# Designing a minibinder against a bleomycin resistance protein

A phenylalanine sits on a loop of our target, offering its aromatic ring to a partner, with several histidines nearby. The target is the bleomycin resistance protein from Rhodobacterales, and our binder has 75 residues in three helices. Every structure and outcome we discuss is computed by a structure prediction model, so real binding may differ.

Here is the target: MAPISFLETAPIFRSYDEAKARDFYIDWLGFEVSFEHRFAPELPLYMGVQRAGFVLHLSEHHGDATPGSTAFVRMTGIEDFHDEILARPNRNNRPGLDRMPWGLQVEVTDPFGNRIRFCE

Here is the starting binder: DKELEYFLARQALRNYIRMARNGELGSEDVRKEIDLFIKFAEKLLKEMDPKDENAISIRKLFKELKKAIKEYEKQ

Modelled complex:
Amino acid sequence: MAPISFLETAPIFRSYDEAKARDFYIDWLGFEVSFEHRFAPELPLYMGVQRAGFVLHLSEHHGDATPGSTAFVRMTGIEDFHDEILARPNRNNRPGLDRMPWGLQVEVTDPFGNRIRFCE
Amino acid sequence: DKELEYFLARQALRNYIRMARNGELGSEDVRKEIDLFIKFAEKLLKEMDPKDENAISIRKLFKELKKAIKEYEKQ
Repeated sequence: MAPISFLETAPIFRSYDEAKARDFYIDWLGFEVSFEHRFAPELPLYMGVQRAGFVLHLSEHHGDATPGSTAFVRMTGIEDFHDEILARPNRNNRPGLDRMPWGLQVEVTDPFGNRIRFCE
Repeated sequence: DKELEYFLARQALRNYIRMARNGELGSEDVRKEIDLFIKFAEKLLKEMDPKDENAISIRKLFKELKKAIKEYEKQ
């Protein structure tokens, strides 16, 4: 009997708009698309994105996820990451680099109300 | 990729079953999405080999979805 092992974790965030999701996750945060799928052209998009081991799914399907979800992501290189995203335009996000009791933190909010707390 | 599509079809079916059972079918947008998905699922099952394990599992969930929608509509 093999020991229990958890391999990859992929939170599912609610998405309402493909173009807004791409602008935020791909163009601003620098994620890459792992896969994308629609059952037919008129049906909702389900998209996998990832960057440097952080995997996320974005679902336009009703009920797949509740809007306003938050993920906490432990990382390294947060000062360089903060510099990188501030150098790219984003009208709705101007995150600070904040010292918290648990480390340096950058919090971003996507167009749908989901948040990611990157922390080193 | 057909294996990804089958996986996502089962995921969508389970999600819609849960929504129906929880009374979450009141929105026109939700109903339209599910109705469109049902048409897709009927087409998918018609094209698959009925003895395929994927077809068996998807058909079972599809029957469960139709039952859940019917029960919702009785309330």

The binder's first helix runs from the target's strand residues Phe35, His37 and Tyr46, past that loop phenylalanine, Phe39, to a loop carrying His61, His62, Gly63 and Asp64. Its second helix meets both loops. We compare each mutant with the parent, the best design so far.

## 1. Glu33 to Ala and Phe37 to Leu

We begin on helix 2, where Glu33 touches target Pro44, His61 and His62, hydrogen bonding to the last, and Phe37 rests against target Phe39. The predicted effect is strongly negative. The mutant cannot be placed reliably on the target. Losing either the polar anchor or the aromatic contact could be responsible, and we keep the parent.

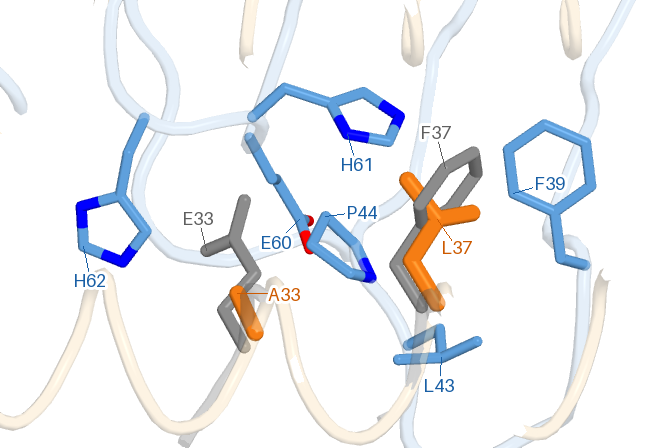
Glu33 to Ala and Phe37 to Leu near target Phe39, Pro44, His61 and His62, with old side chains gray, new ones orange and target residues blue. The close-ups each come from a single predicted structure, whose polar contacts are dashed; the text counts only contacts that most of the models share.

## 2. Leu36 to Phe and Phe37 to Gln

On the same helix, Leu36 lies against target Glu42 and Leu43, while Phe37 meets target Phe39. This pair is computed to be highly unfavorable. No dependable arrangement of the complex emerges. The larger ring may crowd the loop, or glutamine may be a poor partner for Phe39.

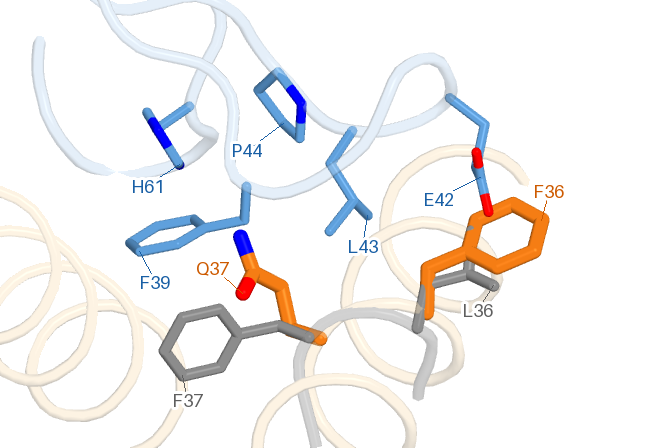
Leu36 to Phe and Phe37 to Gln beside target Phe39, Glu42 and Leu43.

## 3. Glu33 to Gln and Leu36 to Ile

Glu33, bonded to target His62, loses its charge, and Leu36, against target Glu42 and Leu43, changes its branching. The modelled interface deteriorates sharply. Ile36 keeps its neighbors, but Gln33 retains only target Pro44, and helix 1 loses hydrogen bonds to target Tyr46, His61 and His62. That suggests the carboxylate matters, although the two changes are not separated.

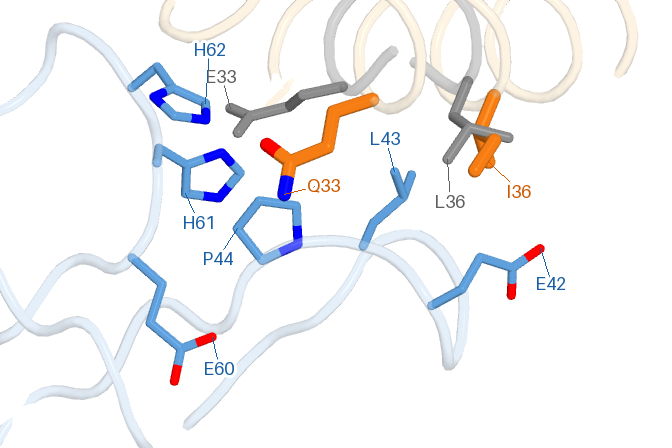
Glu33 to Gln and Leu36 to Ile with target Glu42, Leu43, Pro44 and His62.

## 4. Asp1 to Ser and Val30 to Ala

Asp1, at the binder's tip, has no lasting target contact, while Val30 on helix 2 touches target His62. Together the changes are predicted to be neutral, and the parent stays. Ser1 remains free, and Ala30 still reaches His62, so a methyl group seems enough for that contact.

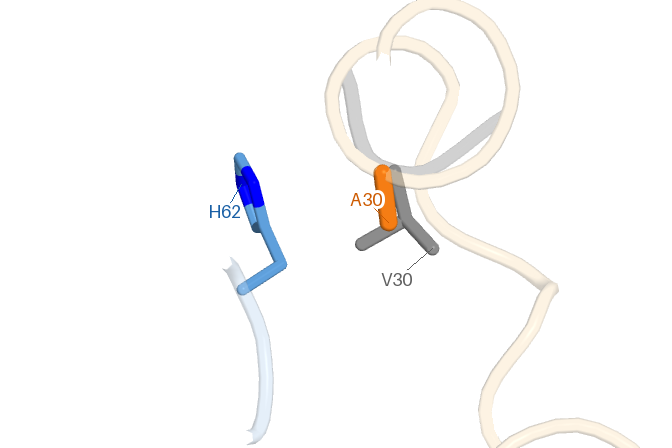
Val30 to Ala next to target His62.

## 5. Leu8 to His

Leu8, on helix 1, nestles among target His37, Phe39 and Tyr46. Histidine here is computed to be unfavorable. It keeps His37 and Phe39 but loses Tyr46. Binder Gln11 also lets go of Tyr46, and Leu4 of target Phe35. A polar, flat ring probably fills this aromatic patch less well than leucine.

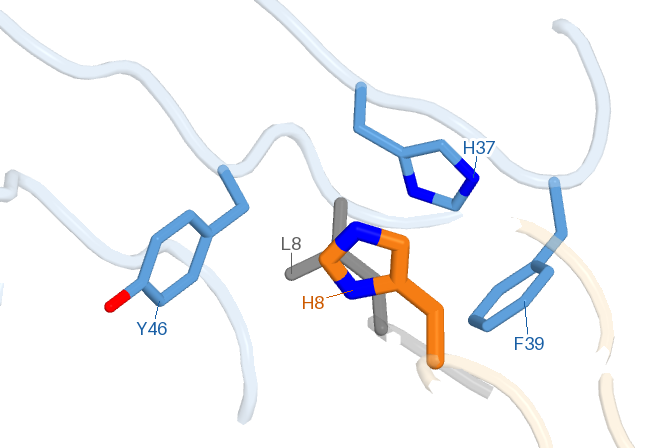
Leu8 to His among target His37, Phe39 and Tyr46.

## 6. Ser27 to Asp

Ser27 lies in a binder loop, without a regular partner on the target. The modelled interface is essentially unchanged. Aspartate finds no partner either, which likely explains the result, and we do not carry it forward.

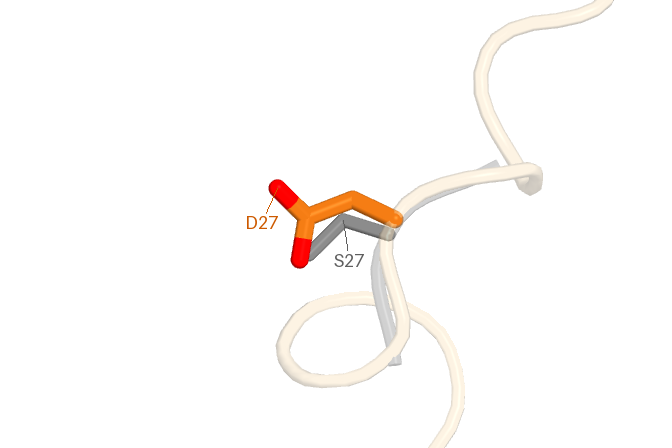
Ser27 to Asp, with no target residue close enough to show.

## 7. Asn15 to Thr

Asn15, on helix 1, hydrogen bonds to the backbone of target His62 and touches Gly63. By the score, mutant and parent are about level, so asparagine stays. Thr15 keeps Gly63 and bonds to target Asp64 instead, while binder Gln11 loses its bond to Tyr46. The hydroxyl's new interaction may offset the losses.

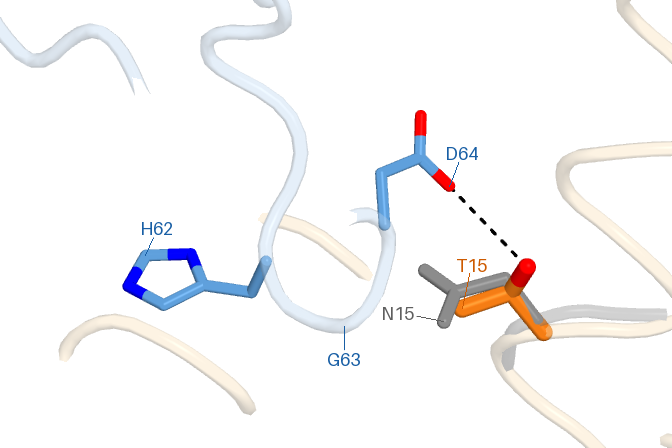
Asn15 to Thr beside target His62, Gly63 and Asp64.

## 8. Gln11 to His and Ala12 to Gln

In helix 1, Gln11 hydrogen bonds to target Tyr46, and Ala12 touches target Phe39. The modelled interface improves, and this mutant becomes the parent. His11 trades Tyr46 for packing and a hydrogen bond with target Asp64. Gln12 keeps Phe39, reaches target His61 and also bonds to Asp64. Surrounding that carboxylate with donors is a plausible reason, though we cannot credit either change alone.

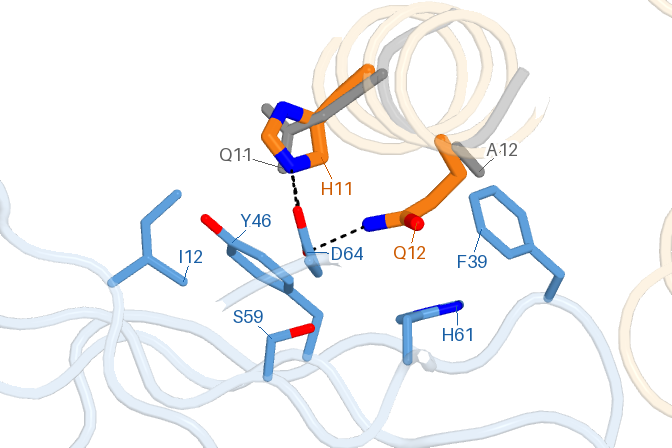
Gln11 to His and Ala12 to Gln with target Phe39, Tyr46, His61 and Asp64.

## 9. Val30 to Ala

Now Val30, which leans on target His62, is shortened by itself. The predicted effect is positive, and Ala30 joins His11 and Gln12 in the parent. It still touches His62, so the contacts do not explain the gain. Perhaps a smaller side chain lets this parent settle more comfortably. In the starting design, alongside Ser1, the same change is neutral.

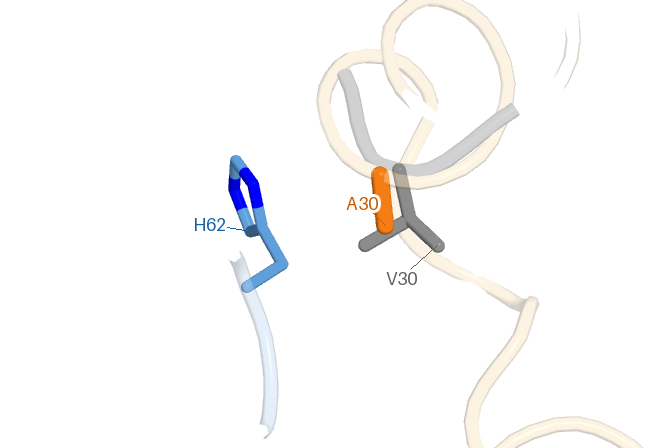
Val30 to Ala against target His62.

## 10. Asn15 to Val and Asn54 to Asp

In this parent, Asn15 hydrogen bonds to the target backbone at His62 and Asp64 and lies against Gly63 and Asp64. Asn54, on helix 3, is off the interface. The mutant is far inferior by the score. Val15 retains only Gly63, Asp54 stays unengaged, and helix 1 loses contacts with target Phe35, Phe39 and Tyr46. Valine's inability to form side-chain hydrogen bonds is the natural suspect.

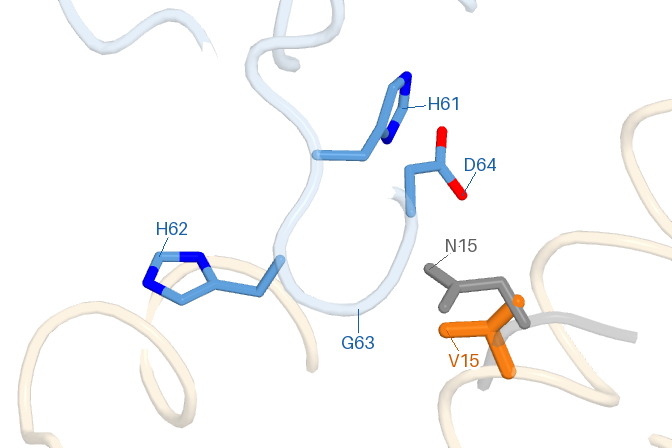
Asn15 to Val near target His61, His62, Gly63 and Asp64.

## 11. His11 to Arg

Binder His11 both rests on target Asp64 and hydrogen bonds to it. Arginine is predicted to be deleterious. It forms a salt bridge with Asp64, but binder Leu4, Glu5 and Leu8 lose their packing on target Phe35, His37 and Tyr46, respectively. The longer side chain may shift the helix, costing more than the charge pair returns.

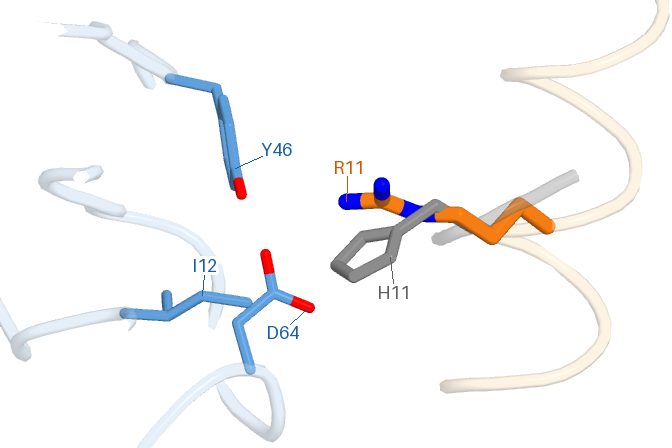
His11 to Arg with target Ile12, Tyr46 and Asp64.

## 12. Asn15 to Val

Here the only change is at Asn15, the binder's link to the backbone of target His62 and Asp64. The modelled interface deteriorates severely. Val15 touches just Gly63, and helix 1 again loses contacts, although binder Phe37 and Phe40 gain target Leu43. Valine alone is therefore enough. Similarly shaped threonine is tolerated, albeit in an earlier parent, which points to hydrogen bonding as the requirement.

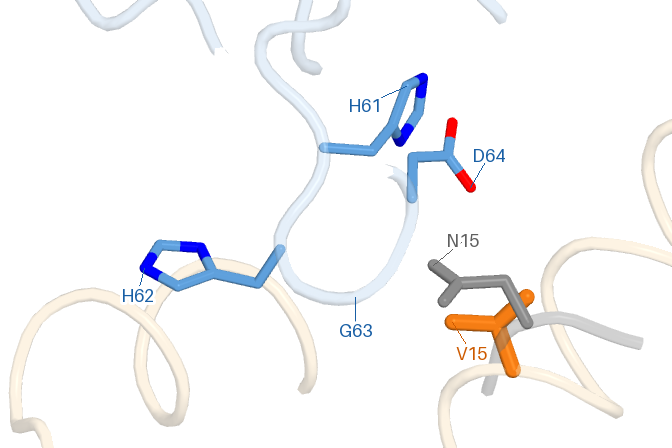
Asn15 to Val facing target His61 through Asp64.

## 13. Ala30 to Trp

Binder Ala30 presents a methyl group to target His62. With tryptophan, the predicted effect is strongly negative. Trp30 touches His62 and even hydrogen bonds to it, so the contacts alone do not account for this. The bulky ring may be hard to accommodate so close to the loop.

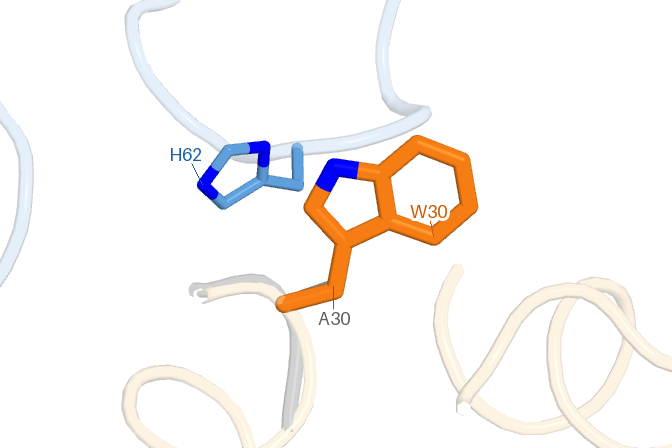
Ala30 to Trp beside target His62.

## 14. Asn15 to Val and Lys74 to Ala

Asn15 holds the target backbone at His62 and Asp64, whereas Lys74, near the end of helix 3, has no stable target contact. The combination is computed to be very unfavorable. Ala74 makes no contact, and Val15 keeps only Gly63. The losses match those of valine alone, which probably explains the result.

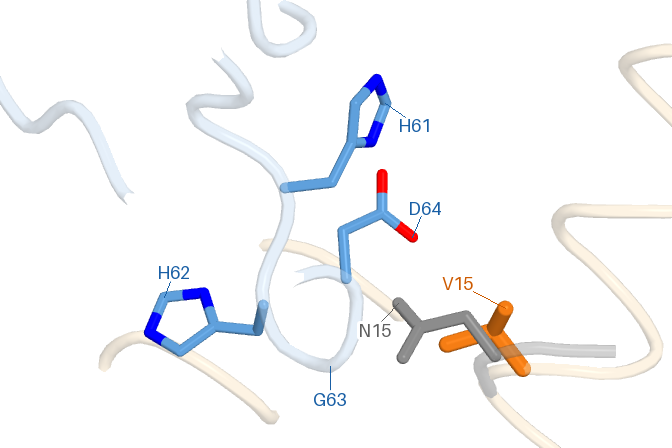
Asn15 to Val alongside target His62, Gly63 and Asp64.

## 15. Asn15 to Val and Asn22 to Glu

Both positions are on helix 1, with Asn15 bonded to target His62 and Asp64, and Asn22 unengaged. By the score, this mutant is much inferior to the parent. Glu22 finds no partner, Val15 lacks the hydrogen bonds, and packing is lost at target Phe35, His37 and Tyr46. The added charge seems to offer no compensation.

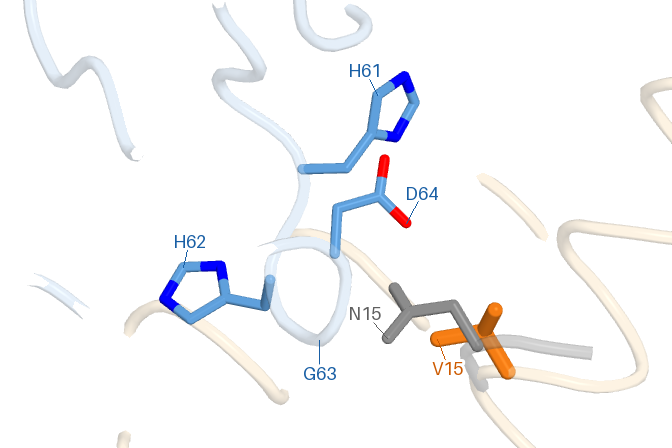
Asn15 to Val with target residues His61 to Asp64.

## 16. His11 to Trp and Met19 to Ser

On helix 1, His11 engages target Asp64, and Met19 covers target His62 and Gly63. These changes are predicted to be highly deleterious. Trp11 has no lasting contact, and Ser19 only grazes His62. Binder Glu24 gains a backbone hydrogen bond to His62, but the start of helix 1 loses packing. Either change could be unseating the helix.

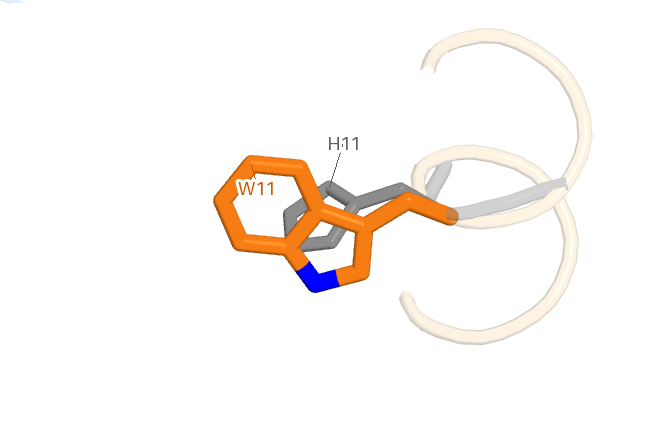
His11 to Trp, with the old binder overlaid on the new pose and no target residue near enough to draw.

## 17. Asp1 to Ser

Asp1, the binder's first residue, does not regularly meet the target. The change is predicted to be neutral, and the parent stands. Serine is equally detached, so this position probably contributes little.

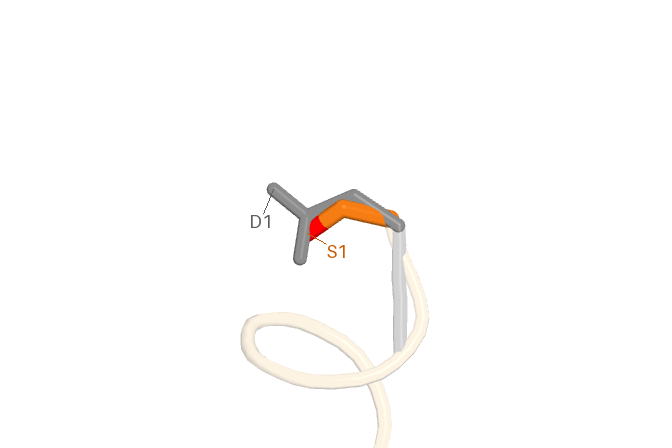
Asp1 to Ser, with no target residue within drawing range.

## 18. Glu42 to Lys

This is the binder's own Glu42, on helix 2, and it has no persistent target contact. Reversing its charge is computed to make little difference, so we retain glutamate. Lys42 also stays clear of the target, presumably why either charge is tolerated.

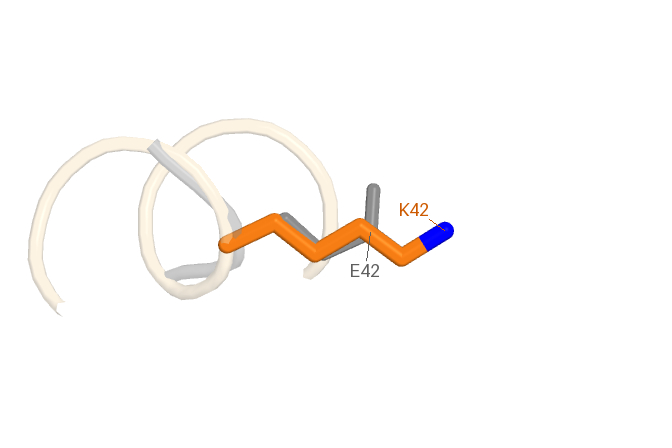
Binder Glu42 to Lys, with no target residue close enough to appear.

## 19. Gln12 to Thr and Ala30 to Lys

Binder Gln12 spans target Phe39, His61 and Asp64, while Ala30 touches target His62. The modelled interface deteriorates greatly. Thr12 reaches only Phe39. Lys30 still meets His62, but binder Glu33 loses its His61 contact and a hydrogen bond to His62, and Glu5 loses its bond to target His37. Threonine may be too short, and lysine may disturb Glu33, but we cannot divide the blame.

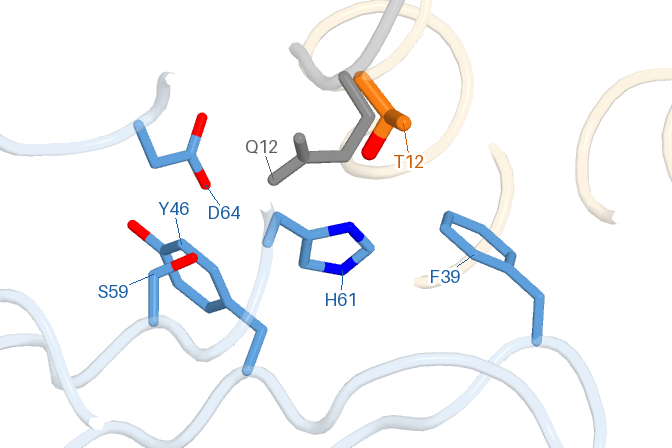
Gln12 to Thr near target Phe39, His61 and Asp64.

## What this target wants

The best design overall is mutant 9, which carries Gln11 to His, Ala12 to Gln and Val30 to Ala. It is superior to the start by the score, and its interface is predicted with confidence.

Here is its sequence: DKELEYFLARHQLRNYIRMARNGELGSEDARKEIDLFIKFAEKLLKEMDPKDENAISIRKLFKELKKAIKEYEKQ

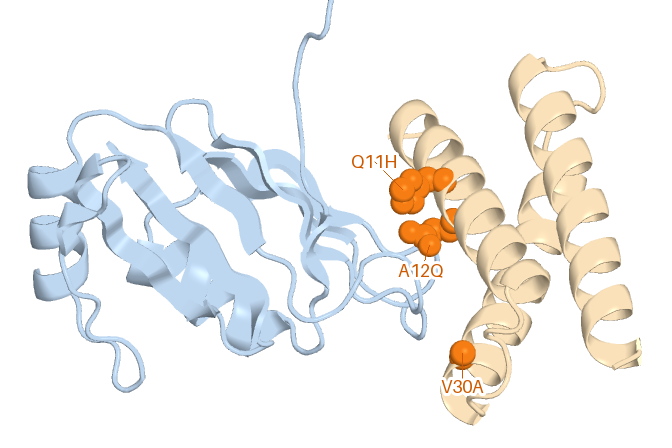
The final complex, with the target pale blue, the binder pale orange and the side chains that differ from the start as orange spheres.

The predictions favor a hydrophobic face around target Phe39 and Tyr46. Leucine is preferred to histidine at binder position 8. Leu36, Phe37 and Phe40 extend that face, although none is tested alone.

Against the target loop from His61 to Asp64, they favor well-placed hydrogen bonding groups: His11 and Gln12 together, a small polar residue such as asparagine at 15, and probably glutamate at 33. Beside target His62, alanine does best at binder position 30.

They argue against valine at 15, arginine at 11, bulk at 30, and changes that gain a local contact while loosening helix 1 from the target's strands. Single charge changes away from the interface are expected to matter little.